Antibody variants against a bacterial winged helix-turn-helix protein

The target is a bacterial protein containing a winged helix-turn-helix domain. Its site is a largely helical surface, flanked by loops and a strand, where aromatic and aliphatic side chains lie among charged ones. The binder is an antibody Fv. Structures and binding effects here all come from computation, and none has been measured.

Target sequence: MAEERFQTLHPDPGKQGENIVKWKYEAVRAALLQQIPDQGEGALFSELPDGVRKALSPKQLDELGSVSWYVTTVKLDLEARGEIRRVSGRGPQRLLRNGD

Starting Fv: VH: EVQLVESGGGLVQPGGSLRLSCAASGYTSSSYFINWVRQAPGKGLEWMGWIFVDEGFTIYADSVKGRFTFSLDTSKSTAYLQMNSLRAEDTAVYYCARSWYNDTLDYWGQGTLVTVSS VL: DIQMTQSPSSLSASVGDRVTITCKASQNISKYLAWYQQKPGKAPKALIYSTSKLQSGVPYRFSGSGSGTDFTLTISSLQPEDFATYYCQQYYGSPSTFGQGTKVEIK

Computed backbone of the complex, before any changes:
Amino acid sequence: MAEERFQTLHPDPGKQGENIVKWKYEAVRAALLQQIPDQGEGALFSELPDGVRKALSPKQLDELGSVSWYVTTVKLDLEARGEIRRVSGRGPQRLLRNGD
Amino acid sequence: EVQLVESGGGLVQPGGSLRLSCAASGYTSSSYFINWVRQAPGKGLEWMGWIFVDEGFTIYADSVKGRFTFSLDTSKSTAYLQMNSLRAEDTAVYYCARSWYNDTLDYWGQGTLVTVSS
Amino acid sequence: DIQMTQSPSSLSASVGDRVTITCKASQNISKYLAWYQQKPGKAPKALIYSTSKLQSGVPYRFSGSGSGTDFTLTISSLQPEDFATYYCQQYYGSPSTFGQGTKVEIK
């Protein structure tokens, strides 16, 4: 039977998101939001795949696929929806949650 | 048909720099990673990191952080590996390889040899 | 870093033999394990991902099993084109790491 799917968004107006299985979106979204702070320097993008990997259950990991790909895809969706933002500056990419 | 072709390898002195290219073709989407993997002569494979082709996000292995940089020219469908402060232990065949939603390296280029020697 | 240790380092076998190669991870990597075949002078070729899923176009004589820390690649009936070096790769943690390789040679 087909699983329910979710269409992600992309923050760039001319680009499309990805159509993915909904539970994969929800699991990765929840894990990302737990790791991205709302204050301070922000979370390093480069550390998010490992952090998400540690937050997911063994069963979720067995069925997910690429942690890095789903993290990247869902992260872009969260930016497009205004739930997180990139910290301005030139260094490695950092992310903050939007509080309000 | 997905194809990857590396170029730019050659002989370089210790302390020198070199830029490798990975030309990609046959793709309809940019939502994938180009991974760099190297293999020293007679040795195994070492993953160096990836670049996300759509946005240029990068992850590096610790062994190459600070000395090596991944970049893109999306107008030419080409990923680059800039190598600086080269050492003899960087002598290897350098491959680029695609990963996508399942993380396996399913398409590889033919490799390009970098030799770091006096 | 997660270390991947392959056994044996090399083996000699005849056409038709059943060949088993093992790969052990230094920590639990779930099922995030792939196998690659490499012939001299060539790029590696993906055989198996997610421990046991065959890559498209790979013959059914290749199979993978295991979970957690212990993984196995099996070739049920070795063919002349299977003499190569085989690598496992974990992609659970960053950095992704490969085993040191297993060379399968003609006996």
């Amino acid at each position: 039977m087909a699983e329910e799917r979710f269409q992600t968004l992309h923050p760039d107006p001319g680009k499309q998101g990805e159509n993915i299985v909904k539970w994969k979106y929800e699991a990765v979204r929840a894990a990302l939001l737990q790791q991205i702070p709302d204050q301070g320097e922000g979370a390093l993008f480069s550390e998010l795949p490992d952090g998400v990997r540690k937050a997911l259950s063994p069963k979720q990991l067995d069925e997910l696929g690429s942690v890095s790909w789903y993290v990247t895809t869902v992260k872009l969706d969260l930016e497009a929806r205004g739930e997180i933002r990139r910290v301005s500056g030139r260094g490695p990419q950092r992310l903050l949650r939007n509080g309000d | 048909e997905v194809q990857l072709v590396e170029s730019g390898g050659g002989l370089v002195q210790p302390g020198g720099s070199l830029r490798l290219s990975c030309a990609a073709s046959g793709y309809t989407s940019s939502s994938y990673f180009i991974n760099w993997v190297r293999q020293a002569p007679g040795k195994g494979l070492e993953w160096m990191g990836w670049i996300f082709v759509d946005e240029g996000f990068t992850i590096y292995a610790d062994s190459v952080k600070g000395r090596f940089t991944f970049s893109l020219d999306t107008s030419k469908s080409t990923a680059y590996l800039q190598m600086n402060s080269l050492r003899a232990e960087d002598t290897a065949v350098y491959y680029c390889a695609r990963s996508w939603y399942n993380d396996t390296l399913d398409y590889w280029g033919q490799g390009t040899l970098v030799t770091v020697s006096s | 870093d997660i270390q991947m240790t392959q056994s044996p380092s090399s083996l000699s076998a005849s056409v038709g033999d059943r060949v088993t190669i093992t790969c052990k991870a230094s920590q639990n990597i779930s099922k995030y394990l792939a196998w690659y075949q490499q012939k001299p002078g060539k790029a590696p070729k993906a055989l198996i991902y997610s421990t046991s899923k065959l890559q498209s176009g790979v013959p059914y004589r290749f199979s993978g099993s295991g979970s957690g820390t212990d993984f196995t690649l099996t070739i049920s009936s070795l063919q002349p084109e299977d003499f190569a070096t085989y690598y496992c790769q974990q992609y659970y943690g960053s950095p992704s790491t490969f085993g040191q390789g297993t060379k399968v040679e003609i006996k």

Numbering runs sequentially along each chain. Antibody residues are marked heavy-chain or light-chain, and all others belong to the target. Each variant is built on the running best, initially the starting Fv, and compared with it.

Variant 1. Heavy-chain F52T, in CDR-H2, is predicted to be very harmful. The original ring rests against Thr72, and with threonine there is no reliable model of the complex. A small polar side chain probably cannot fill that space.

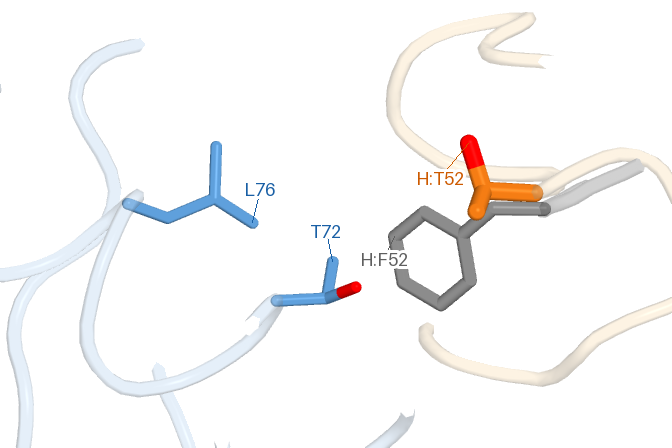
Heavy-chain F52T beside Thr72 and Leu76, with the old side chain gray, the new one orange and target residues blue. The close-ups each come from a single predicted structure, whose polar contacts are dashed; the text counts only contacts that most of the models share.

Variant 2. Heavy-chain F52H ranks lower. Histidine still meets Thr72, but Lys15 loses its backbone hydrogen bond with heavy-chain Asp54 and its salt bridge with heavy-chain Glu55. Together with threonine, this suggests that a large nonpolar ring helps seat the loop.

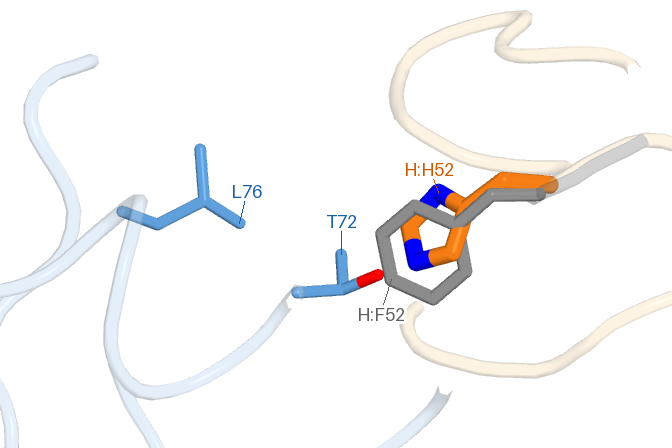
Heavy-chain F52H with Thr72 and Leu76.

Variant 3. Heavy-chain S29N and F33L, both in CDR-H1, give a much poorer predicted binder. The serine only grazes Glu18, whereas the phenylalanine lies against Ser68 and Trp69. No dependable pose emerges. Losing the ring is the likelier cause, though the pair cannot establish that.

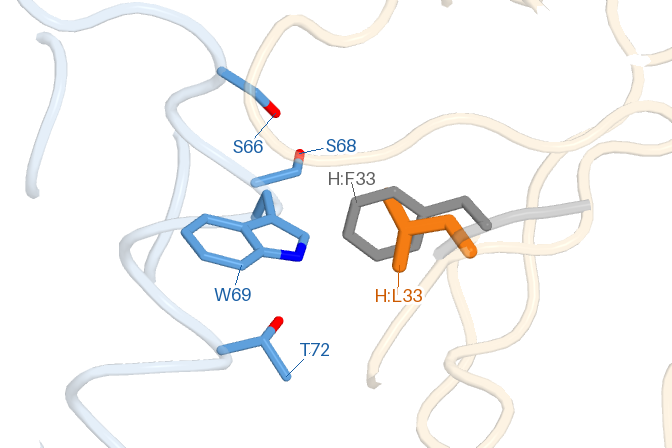
Heavy-chain F33L with Ser66, Ser68, Trp69 and Thr72.

Variant 4. Light-chain G93I, in CDR-L3, is predicted to be harmless, ranking about level. Glycine hardly reaches Asp50 and Arg53, while isoleucine leans on Asp50. A hydrophobic group presumably gains little beside a carboxylate, and the starting Fv remains the running best.

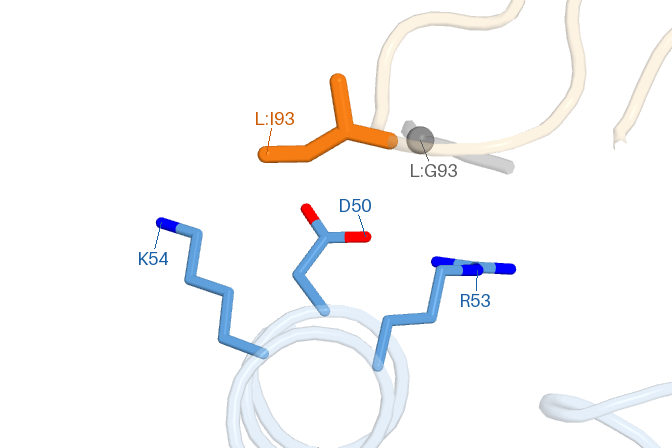
Light-chain G93I with Asp50, Arg53 and Lys54.

Variant 5. With heavy-chain F33I alone, the Fv is predicted to bind far more weakly. As in the leucine variant, the complex cannot be modelled with confidence. Hydrophobicity seems insufficient here: Ser68 and Trp69 probably suit a flat aromatic face better than a branched chain.

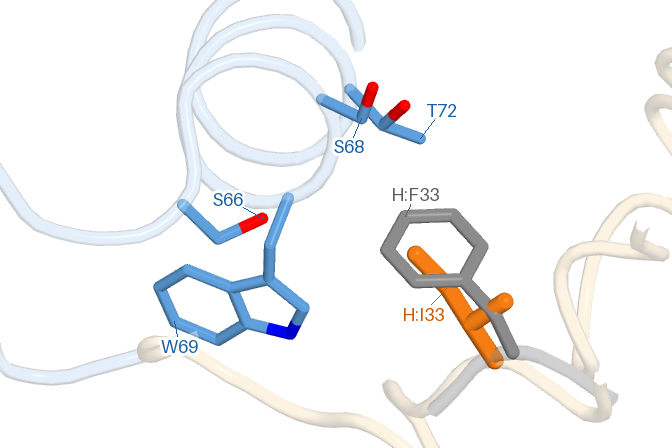
Heavy-chain F33I with Ser66, Ser68, Trp69 and Thr72.

Variant 6. Light-chain Y32W, in CDR-L1, together with light-chain G93R ranks lower. Tyrosine hydrogen-bonds to the backbone of Leu61 and Gly65 and contacts Leu61 and Val67. Tryptophan lies against Leu61 and Gly65 without those bonds. The arginine scarcely reaches Asp50 or Arg53, and light-chain Tyr92 stops packing against Arg53. Either change could be responsible.

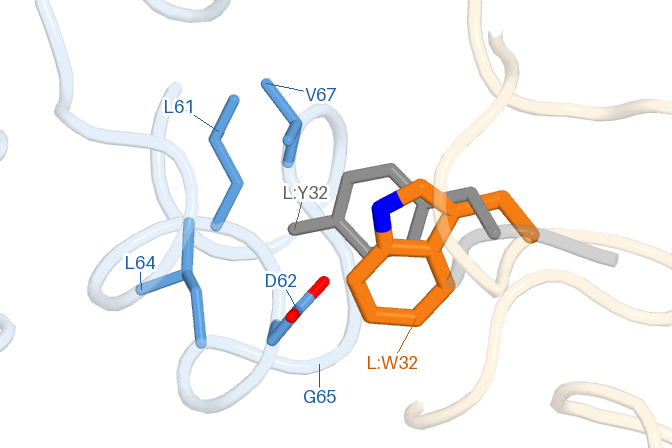
Light-chain Y32W with Leu61, Asp62, Leu64, Gly65 and Val67.

Variant 7. Light-chain Y32P leaves predicted binding about the same and is not kept. Proline makes no lasting target contact, so the tyrosine's bonds appear dispensable, and their loss alone is unlikely to explain variant 6. An unfavorable approach of heavy-chain Glu55 to Asp12 also disappears, which may compensate.

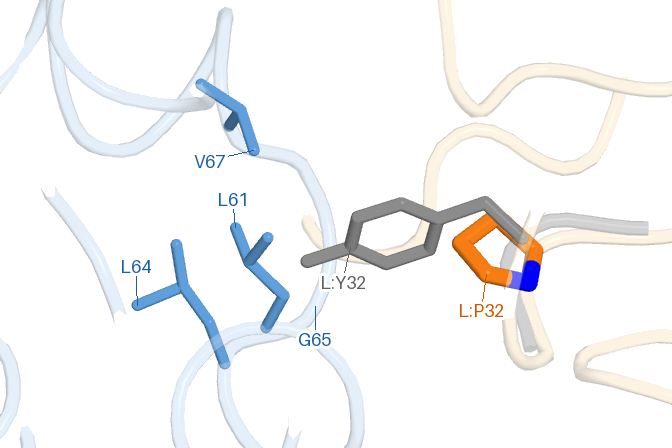
Light-chain Y32P with Leu61, Leu64, Gly65 and Val67.

Variant 8. Heavy-chain D103E, in CDR-H3, combined with light-chain Y92N and G93S is predicted to be very harmful. Originally the aspartate hydrogen-bonds to Ser66, and the tyrosine lies against Arg53 with a backbone hydrogen bond to it. No trustworthy pose remains. The longer acid could crowd Ser66, or the missing ring could matter, but neither is tested separately.

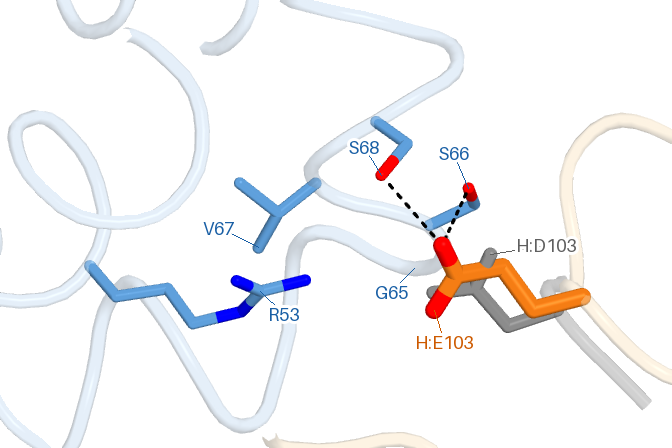
Heavy-chain D103E with Arg53, Gly65, Ser66, Val67 and Ser68.

Variant 9. Heavy-chain D54T, in CDR-H2, ranks far lower. Aspartate hydrogen-bonds to His10 and holds Lys15 through both a salt bridge and a backbone hydrogen bond. Neutral threonine cannot supply that charge pairing, which may be why the docking becomes uncertain.

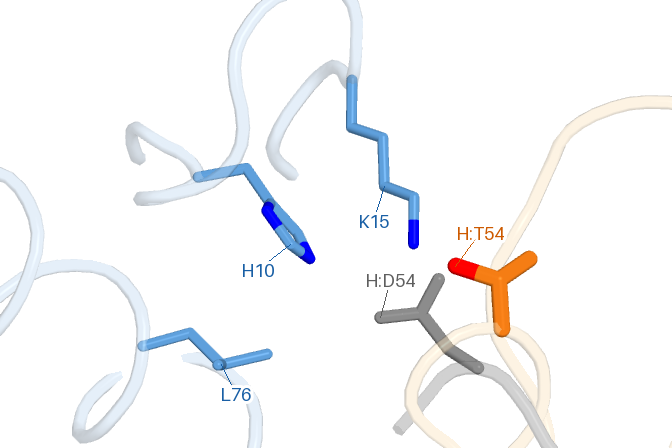
Heavy-chain D54T with His10, Lys15 and Leu76.

Variant 10. Heavy-chain S31G, in CDR-H1, makes a much poorer predicted binder. Serine hydrogen-bonds to Glu18 and Trp69, and its backbone also bonds to Trp69. Glycine yields no convincing pose, plausibly because it removes the hydroxyl and loosens the loop.

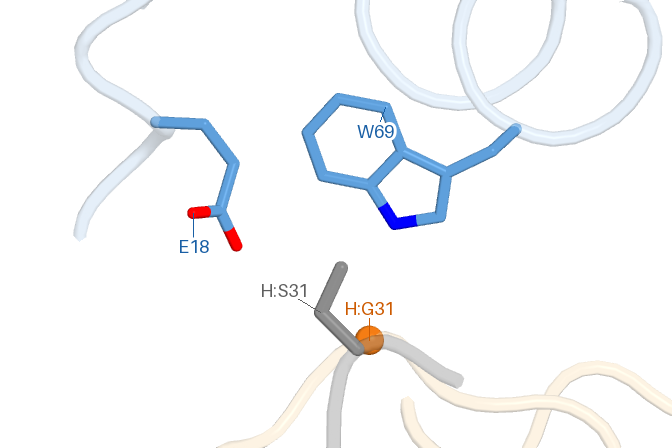
Heavy-chain S31G with Glu18 and Trp69.

Variant 11. Heavy-chain W100G (CDR-H3) with light-chain S30Y (CDR-L1) and S94E (CDR-L3) is predicted to bind more tightly. The new tyrosine trades a hydrogen bond to Asp62 for packing against Pro58 and Leu61, a nonpolar patch suited to a ring. The glutamate, replacing a serine with little contact, forms a salt bridge with Arg53 and a hydrogen bond to Ser68. Heavy-chain position 100 only brushes Ser66 and Trp69 either way. Heavy-chain Glu55 loses both its Lys15 salt bridge and its closeness to Asp12. The light-chain contacts are plausible sources of the gain, but the credit cannot be divided. All three changes enter the running best.

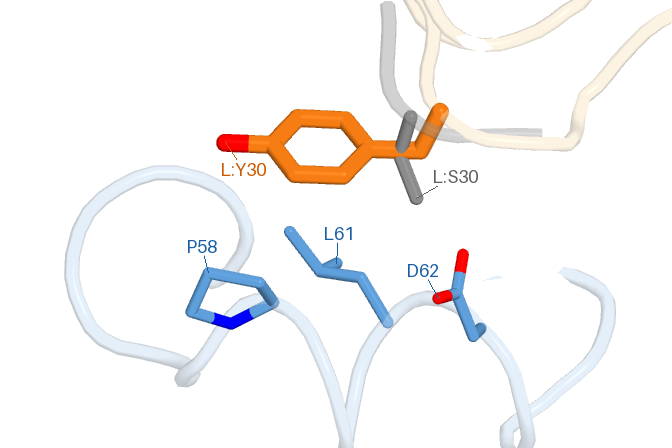
Light-chain S30Y with Pro58, Leu61 and Asp62.

Variant 12. Heavy-chain F57Y, in CDR-H2, plus light-chain G93I ranks higher, and both carry forward. The ring stays against Phe45 and Thr72, gives up Leu76, and now hydrogen-bonds to Lys75 and Arg86, good partners for a hydroxyl. The isoleucine rests against Arg53. Hydrogen bonds also appear from heavy-chain Ser29 to Glu18 and from the light-chain Lys31 backbone to Asp62. Isoleucine made no difference earlier, which points toward the tyrosine, but it now has a different neighbor and may contribute.

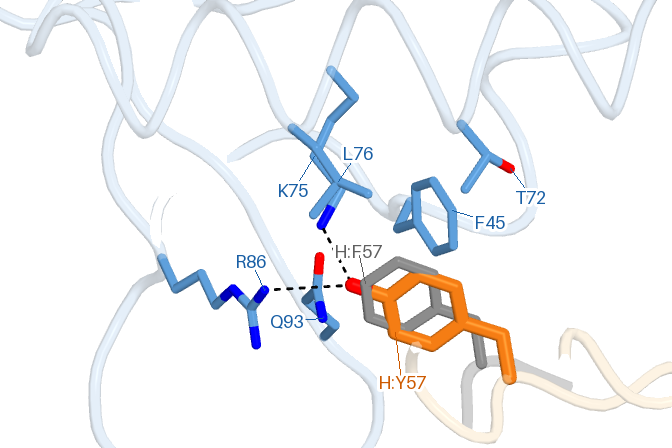
Heavy-chain F57Y with Phe45, Thr72, Lys75, Leu76, Arg86 and Gln93.

Variant 13. Heavy-chain F33Y with heavy-chain Y101T, in CDR-H3, is predicted to be harmful. The new tyrosine preserves the ring's packing and adds hydrogen bonds to the backbone of Ser68 and Trp69. Threonine keeps the backbone bond with Ser66 and the contact with Trp69, but loses Tyr70. Heavy-chain Glu55 leaves Leu76 and pairs with Lys75, close to the like-charged Glu79. Lost packing or the cost of burying a hydroxyl may outweigh the new bonds.

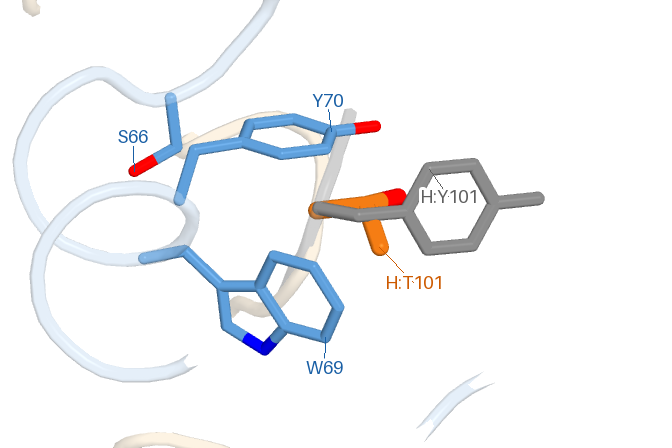
Heavy-chain Y101T with Ser66, Trp69 and Tyr70.

Variant 14. Heavy-chain D103G gives a better predicted binder and becomes the running best. Glycine gives up the hydrogen bond to Ser66 and makes almost no contact. Heavy-chain Glu55 gains a salt bridge with Lys75 near Glu79, but that also happens in variant 13, so the contacts do not explain the gain well. Perhaps the carboxylate is costly to bury, or glycine lets the loop settle.

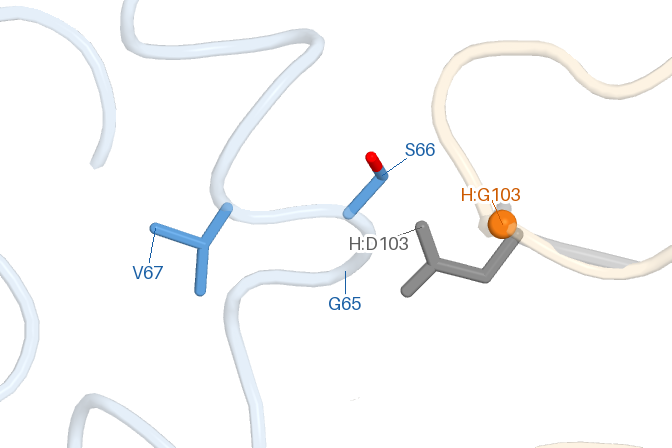
Heavy-chain D103G with Gly65, Ser66 and Val67.

Variant 15. Heavy-chain Y101R with light-chain Y30F and Y32K ranks about level and is not adopted. Arginine retains the Ser66 and Trp69 contacts, loses Tyr70, and gains a salt bridge with Glu18 and a bond to the Asn19 backbone, though it approaches the positive Arg5. Phenylalanine still covers Pro58 and Leu61 and reaches Asp62. Lysine bonds to the backbone of Leu61, Asp62 and Leu64. Meanwhile, hydrogen bonds from heavy-chain Ser31 to Glu18 and light-chain Lys31 to Asp62 disappear, so gains and losses may cancel.

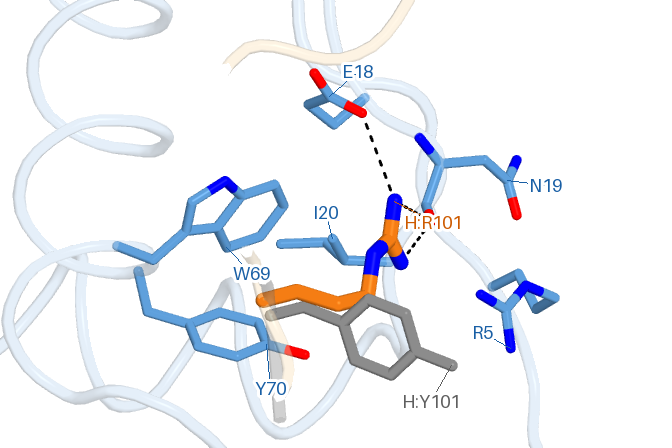
Heavy-chain Y101R with Arg5, Glu18, Asn19, Ile20, Trp69 and Tyr70.

The best design overall is variant 14, which ranks far higher than the start and has a confidently modelled interface. It carries heavy-chain F57Y, W100G and D103G and light-chain S30Y, G93I and S94E.

Final Fv: VH: EVQLVESGGGLVQPGGSLRLSCAASGYTSSSYFINWVRQAPGKGLEWMGWIFVDEGYTIYADSVKGRFTFSLDTSKSTAYLQMNSLRAEDTAVYYCARSGYNGTLDYWGQGTLVTVSS VL: DIQMTQSPSSLSASVGDRVTITCKASQNIYKYLAWYQQKPGKAPKALIYSTSKLQSGVPYRFSGSGSGTDFTLTISSLQPEDFATYYCQQYYIEPSTFGQGTKVEIK

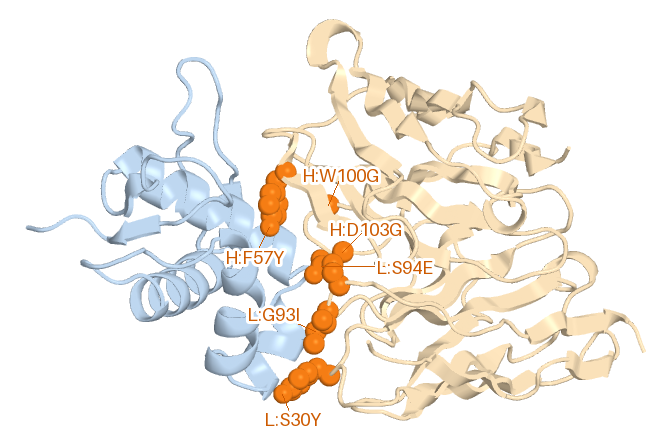
The final complex, with the target pale blue, the binder pale orange and side chains that differ from the start as orange spheres.

For this target, the predictions favor a heavy chain with phenylalanine at 33 against Ser68 and Trp69, phenylalanine at 52 against Thr72 and Leu76, serine at 31 for Glu18, and aspartate at 54 for His10 and Lys15. With less certainty, since the changes come in groups, they favor heavy-chain tyrosines at 57 against Phe45 and at 101 against Trp69 and Tyr70. The hydrogen bonds of heavy-chain Tyr57 do not persist in the final model.

On the light chain, again from grouped changes, they favor an aromatic at 30 over Pro58 and Leu61, and Tyr92, Ile93 and Glu94 around Arg53. Light-chain position 32 is more forgiving than its contacts suggest.

The predictions argue against an aliphatic at heavy-chain 33, a smaller polar residue at 52, and removing the hydroxyl at 31 or the charge at 54. At heavy-chain 103 they prefer glycine to aspartate, despite the hydrogen bond it costs.